# Designing a minibinder for an oxygenase ferredoxin

A tryptophan, the only one in the target, lies on a stretch of surface it shares with histidines, methionines and prolines. That surface belongs to the ferredoxin subunit of a non-heme iron oxygenase, and the binder is a 93-residue miniprotein.

Target sequence: MEPIAVAKVREIPPGHARVVVVAGRPVAVFNVDGTFYATDNTCLHRAGPIGEGFLEGDVITCPMHGWQYDVKSGQSFMNPAARLRTYRVLVEGDDVKIVP

Starting binder: MIIVEKDGKRIIFEPLEGGKGLVIEVDEIEDGLKIEGVIIFQDKKKPPTLMIAIYDENKKKVLLKKKVPYTFENFEKVLEELRKFIEEYKKEQ

This is the structural model for those sequences.
């Protein structure tokens, strides 16, 4: 599985998130103090666009109905049984790459 | 559910499912545009946080979002800013 370049490092400043497409699926990429994380972009509550939400530290708040997730693990703070798929992220030069 | 009506427009507040806060929906902004948000309650004597955005249901995209400490004044100011954005956005379509 080859890493896919999805953004430049400068396009996702610390404290910001960006929605990218990986193998036809929307993925949210987060920059947490210089470290990049990635999850599925579809909120497990009611399908809101997680990566367009509000990032505070390592917590993302979905913009639709306020569900919160740990971006490192994908774990929902609102439902112990809900966990977003996470993706391995590589930074090579100025490219942010995701392993599908 | 709490419904507040002002100037013929409705603002709906509902408990945040599974969390400590209130979900905000501003009733009907035309053409698939909605103002939606959440007030997140803080545990450590911090003011609640208002997170609010313009969502385009047709494009499935957030057009504009704001995060501020929740006060009545900040809420009123942010709503005015979002409504002005919608007015200008529609003129450019």
């Amino acid at each position: 599985m080859e890493p896919i370049a999805v953004a430049k490092v400068r396009e996702i400043p610390p404290g910001h998130a960006r929605v990218v497409v990986v193998a036809g699926r929307p993925v949210a990429v987060f920059n947490v103090d210089g470290t990049f994380y990635a999850t599925d972009n579809t909120c497990l509550h009611r399908a809101g666009p997680i990566g367009e939400g509000f990032l505070e530290g390592d917590v993302i708040t979905c913009p639709m109905h306020g569900w919160q997730y740990d971006v490192k693990s994908g774990q929902s703070f609102m439902n112990p049984a809900a966990r977003l798929r996470t993706y391995r992220v590589l930074v090579e030069g100025d490219d942010v790459k995701i392993v599908p | 559910m709490i419904i507040v009506e002002k100037d013929g427009k409705r603002i709906i507040f509902e408990p945040l499912e599974g969390g400590k806060g209130l979900v905000i929906e501003v009733d009907e902004i035309e053409d698939g545009l909605k103002i939606e948000g959440v007030i997140i309650f803080q545990d450590k004597k911090k003011p609640p946080t208002l997170m609010i955005a313009i969502y385009d249901e047709n494009k499935k995209k957030v057009l504009l979002k704001k995060k501020v400490p929740y006060t009545f004044e900040n809420f009123e100011k942010v709503l005015e800013e979002l409504r002005k954005f919608i007015e200008e956005y529609k003129k450019e379509q």

Every structure and outcome here is a computed prediction, and none comes from an experiment. Each step makes one or more swaps in the parent, meaning the best design so far, and is compared with it.

## 1. What does V62H do?

The binder's V62, on strand 6, rests against the target's E52 and P63 and makes a backbone hydrogen bond to E52. With histidine there, the design ranks worse.

H62 keeps those contacts, adds a hydrogen bond to E52 and reaches the target's P49. However, the binder's Y55 loses hold of the target's P49 and M64, and contacts shift at binder residues E17 and K67. The larger ring may disturb its neighbours more than its new bond can repay.

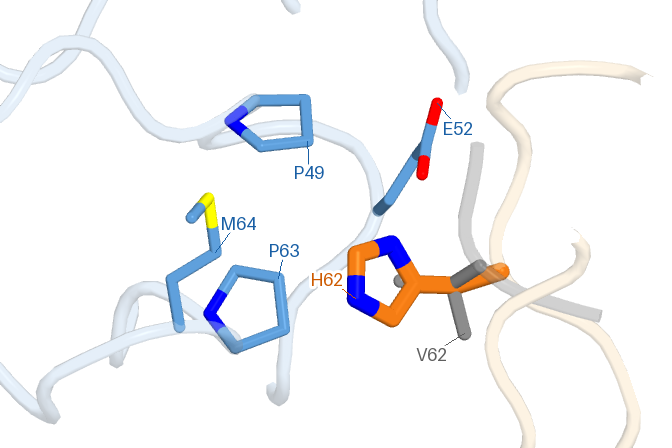
V62H near the target's P49, E52, P63 and M64, with the old side chain gray, the new one orange and target residues blue. In every panel, a dashed line is a polar contact in that particular model; a bond that most other predictions lack is treated as absent in the text.

## 2. How do Y55L and K66E fare together?

The binder's Y55, on strand 5, lies against the target's P49 and M64, while K66, on strand 6, only grazes the target's F54. Predicted affinity rises, and this design becomes the parent.

L55 keeps the tyrosine's partners, E66 stays at the fringe, and the binder's K60 now meets P49. Leucine plausibly covers this nonpolar patch while leaving room for the lysine, though this step alone cannot divide the credit between the swaps.

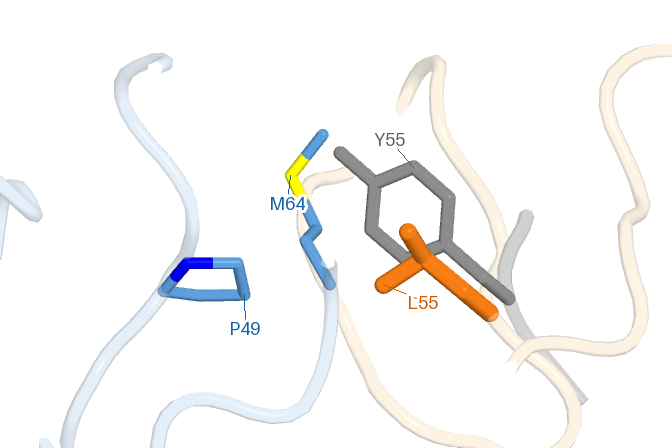
Y55L beside the target's P49 and M64.

## 3. What comes of pairing V23S with V62K?

On binder strand 3, V23 touches the target's H65, and V62 still sits against the target's E52 and P63. The pair ranks far worse.

The complex cannot be modelled with confidence, so there are no new contacts to interpret. Both swaps replace a nonpolar, strand-favoring valine with a polar residue, and either could be responsible.

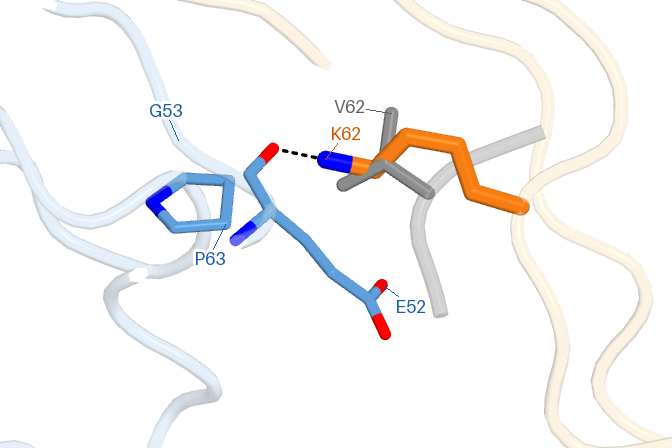
V62K with the target's E52, G53 and P63.

## 4. What about E17M with V62S?

In this parent, the binder's loop residue E17 hydrogen bonds to the target's W67 and nestles against W67 and M78. V62 has its usual partners, E52 and P63. Predicted affinity falls sharply.

M17 still touches W67 but gives up the hydrogen bond and M78. S62 gains hydrogen bonds to E52 but loses P63, and the binder's K67 leaves the target's F54. The added polar bonds apparently cannot cover these losses, although neither swap can be blamed alone.

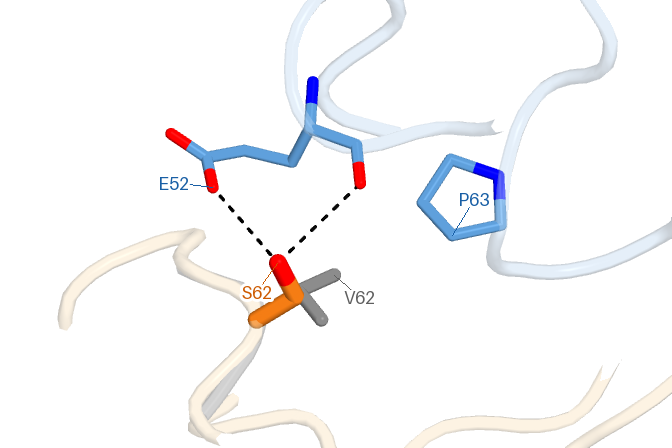
V62S next to the target's E52 and P63.

## 5. Does I52M make a difference?

The binder's I52, on strand 5, makes only glancing contact with the target's F54. The methionine version is expected to be a stronger binder and takes over as the parent.

M52 is just as marginal to F54, so the contacts do not explain the gain. A flexible, unbranched side chain may settle more comfortably within the binder itself.

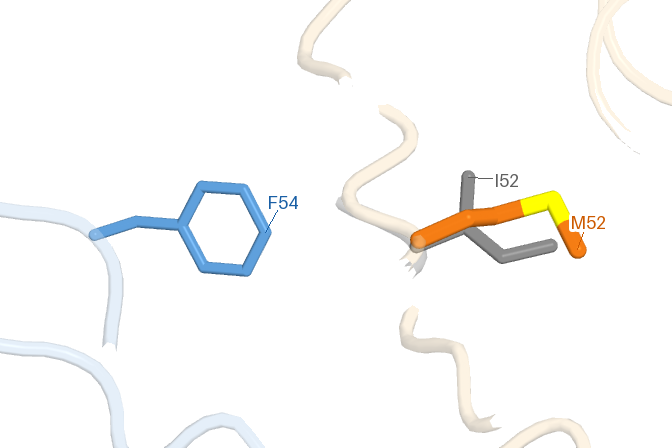
I52M and the target's F54.

## 6. What follows from E17Y?

The binder's E17 lies against the target's W67 and M78, with a hydrogen bond to the tryptophan. Tyrosine in its place ranks lower.

Y17 touches the target's M78 and N79 but no longer engages W67. A carboxylate is a good acceptor for a tryptophan's ring NH, and the bulky tyrosine seems unable to take over that role.

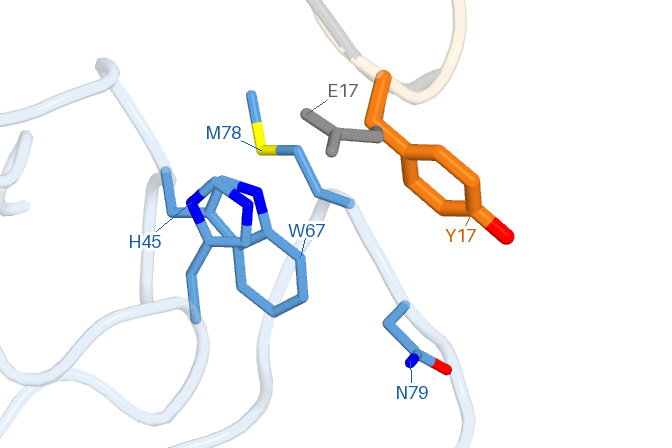
E17Y among the target's H45, W67, M78 and N79.

## 7. How does the design respond to V38S?

V38, on binder strand 4, sits against the target's G66. Predicted affinity decreases steeply with serine.

S38 merely brushes the target's T61 and G66, and the binder's M51 loses contact with the target's E56. Because glycine has no side chain, a partner must supply the bulk to cover it. Serine is probably too small and polar for the job.

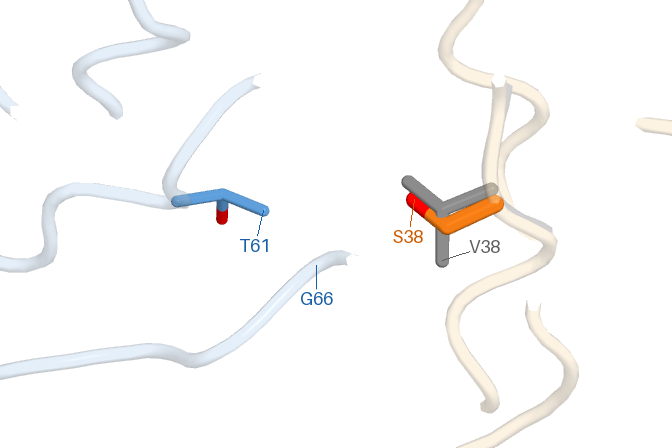
V38S facing the target's T61 and G66.

## 8. What happens when K60E reverses a charge?

The binder's K60, on strand 6, hydrogen bonds to the backbone of the target's A47 and leans on P49. The result is expected to be a weaker binder.

E60 loses the bond and only skims the target's P49 and E52. Lysine can donate a hydrogen bond to a backbone carbonyl, which a charged glutamate cannot do. Repulsion from E52 may add to the cost.

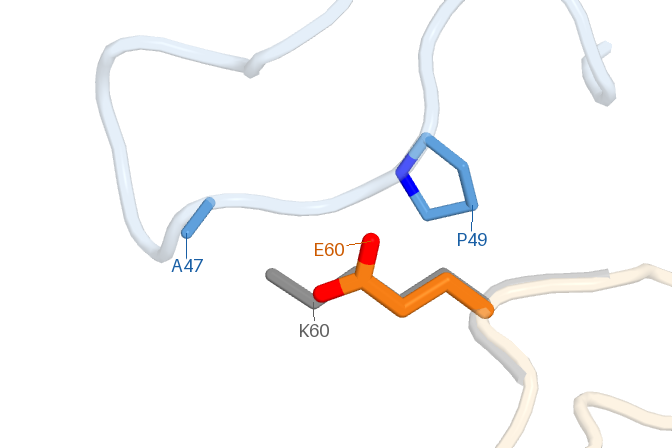
K60E by the target's A47 and P49.

## 9. Where does E17D leave the design?

This swap shortens the binder's E17, the partner of the target's W67 and M78, by one carbon. Predicted affinity is essentially unchanged, and the parent keeps its glutamate.

D17 preserves the hydrogen bond to W67 and the contact with both residues. The acidic group seems to matter more than its exact reach, perhaps because the loop can adjust.

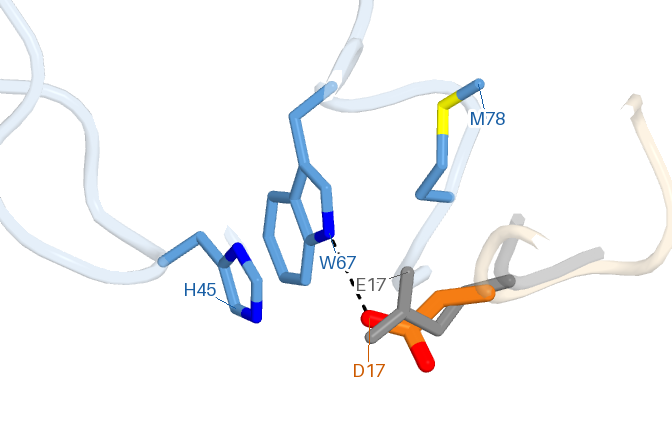
E17D with the target's H45, W67 and M78.

## 10. What is the effect of K61A?

K61, on binder strand 6, has only a faint contact with the target's E52. Trimmed to alanine, the design ranks far lower.

No reliable binding arrangement emerges, and so slight a contact does not account for that. The lysine might offer longer-range attraction to the acidic E52, or help the binder's strand hold its shape.

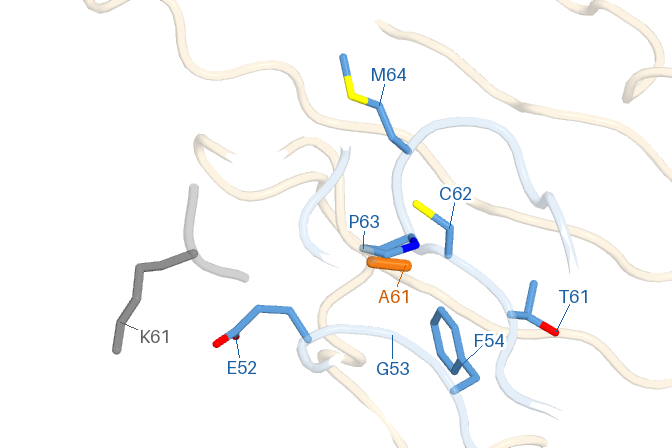
K61A, laid onto the parent's pose, with the target's E52, G53, F54, T61, C62, P63 and M64.

## 11. How does E36I turn out?

The binder's E36, on strand 4, lies alongside the target's M64. Predicted affinity falls when isoleucine replaces it.

I36 keeps M64 and adds the target's P63, so the contacts alone do not explain the decline. Glutamate may suit a partly exposed position, with its carbon stem against methionine and its charged tip in water.

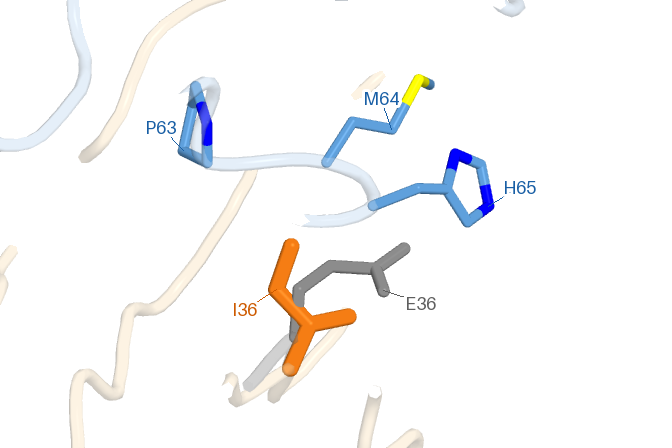
E36I near the target's P63, M64 and H65.

## 12. What does E17V bring?

Here a small, branched side chain replaces the binder's E17, which bonds to the target's W67 and touches M78. The variant ranks worse than the parent.

V17 hardly reaches either residue, and the binder's K20 also loses M78. Valine has no side-chain acceptor for the tryptophan. Together with the tyrosine and aspartate results, this suggests that the hydrogen bond is what counts.

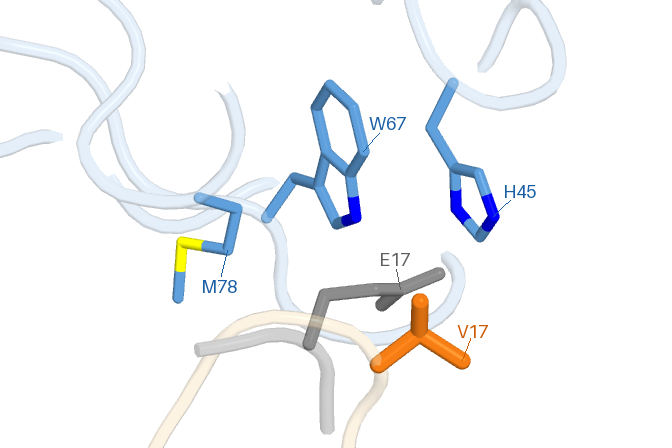
E17V close to the target's H45, W67 and M78.

## 13. What is the outcome of K61H?

The binder's K61, at the edge of the target's E52, now becomes histidine. This design is expected to be a much weaker binder.

H61 touches E52 and hydrogen bonds to it, but the binder shifts on the target. Its E17 loses contact with W67 and M78, and its K20 loses M78. A local gain seems to come at a distant cost. Neither alanine nor histidine offers lysine's length and dependable positive charge, which may be what both lack.

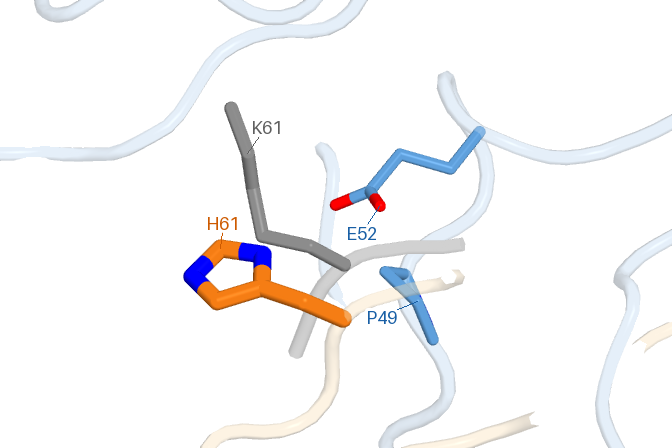
K61H beside the target's P49 and E52.

## 14. What if L55Y restores the original residue?

The binder's L55 covers the target's P49 and M64. With tyrosine back, and M52 and E66 still in place, predicted affinity decreases.

Y55 touches the same residues, but the binder's K60 loses both P49 and its bond to the A47 backbone. This isolates position 55 and supports a contribution from leucine in step 2. The larger ring probably crowds the lysine out.

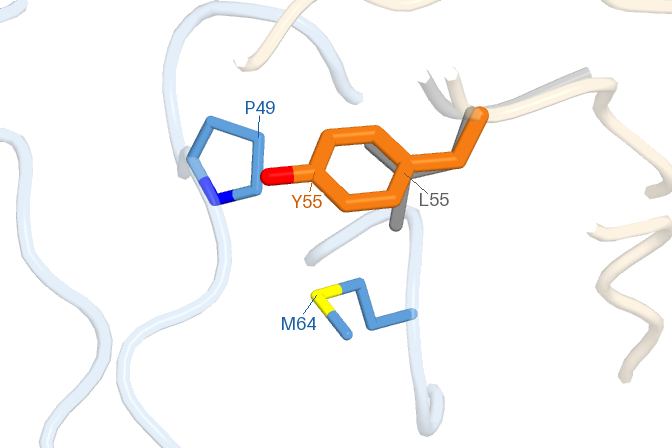
L55Y against the target's P49 and M64.

## 15. How does M52F compare?

The binder's M52 is only just in contact with the target's F54. The phenylalanine version ranks lower.

F52 gets no better purchase on F54, and the neighbouring binder residue M51 loses the target's E56. Methionine outranks both a branched and an aromatic side chain here, so its flexibility may help the strand sit well.

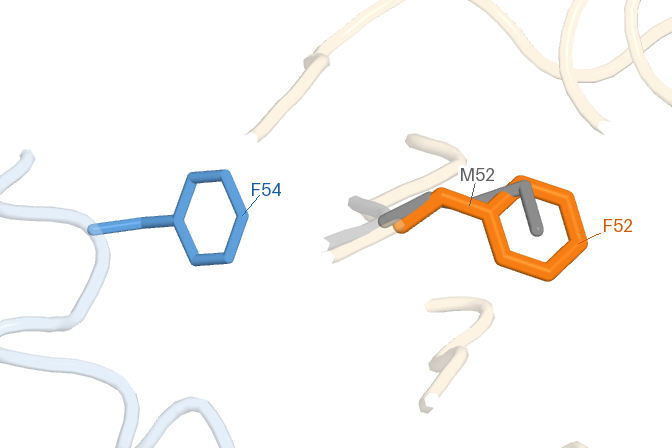
M52F and the target's F54.

## 16. What does V62L change?

Leucine adds one carbon to the binder's V62, which fits against the target's E52 and P63. Predicted affinity falls a long way.

The model finds no dependable placement for the binder. Since leucine is also nonpolar, hydrophobicity alone appears insufficient. Every design that replaces this valine ranks lower, consistent with a need for its compact, strand-favoring shape.

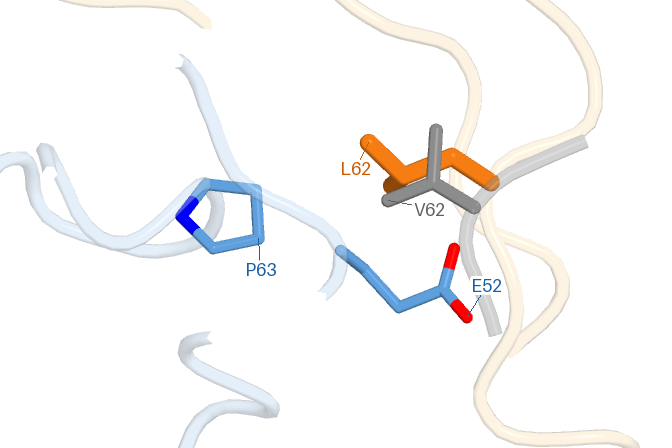
V62L with the target's E52 and P63.

## Which design ranks highest overall?

The best design comes from step 5 and carries I52M, Y55L and K66E. It ranks far better than the start, and its interface is predicted with confidence.

Final binder: MIIVEKDGKRIIFEPLEGGKGLVIEVDEIEDGLKIEGVIIFQDKKKPPTLMMAILDENKKKVLLKEKVPYTFENFEKVLEELRKFIEEYKKEQ

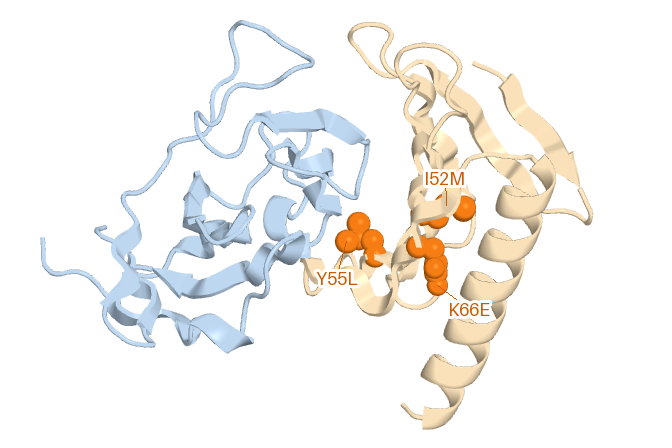
The final complex, with the target pale blue, the binder pale orange and side chains that differ from the start as orange spheres.

## What does this target want from a binder?

The predictions favor compact nonpolar side chains over the target's P49 and its loop from P63 to G66. In the binder, that means valine at 62 against P63 and E52, valine at 38 over G66, and leucine at 55 on P49 and M64.

They also favor well-placed charged residues: glutamate or aspartate at binder position 17 for the target's W67, and lysine at 60 for the A47 backbone. The binder's K61, M52 and E36 are preferred to the alternatives tried, for reasons their contacts leave unclear.

The binder's L16, K20, V23, E25, M51, K65 and K67 complete the modelled interface, with K67 forming a salt bridge to the target's E56. None of these is tested on its own.

The predictions argue against aromatic rings at binder positions 17, 52 and 55, serine at 38, a negative charge at 60, and the replacements tried at 61 and 62. Above all, they discourage gaining a local contact at the expense of those that seat the rest of the binder.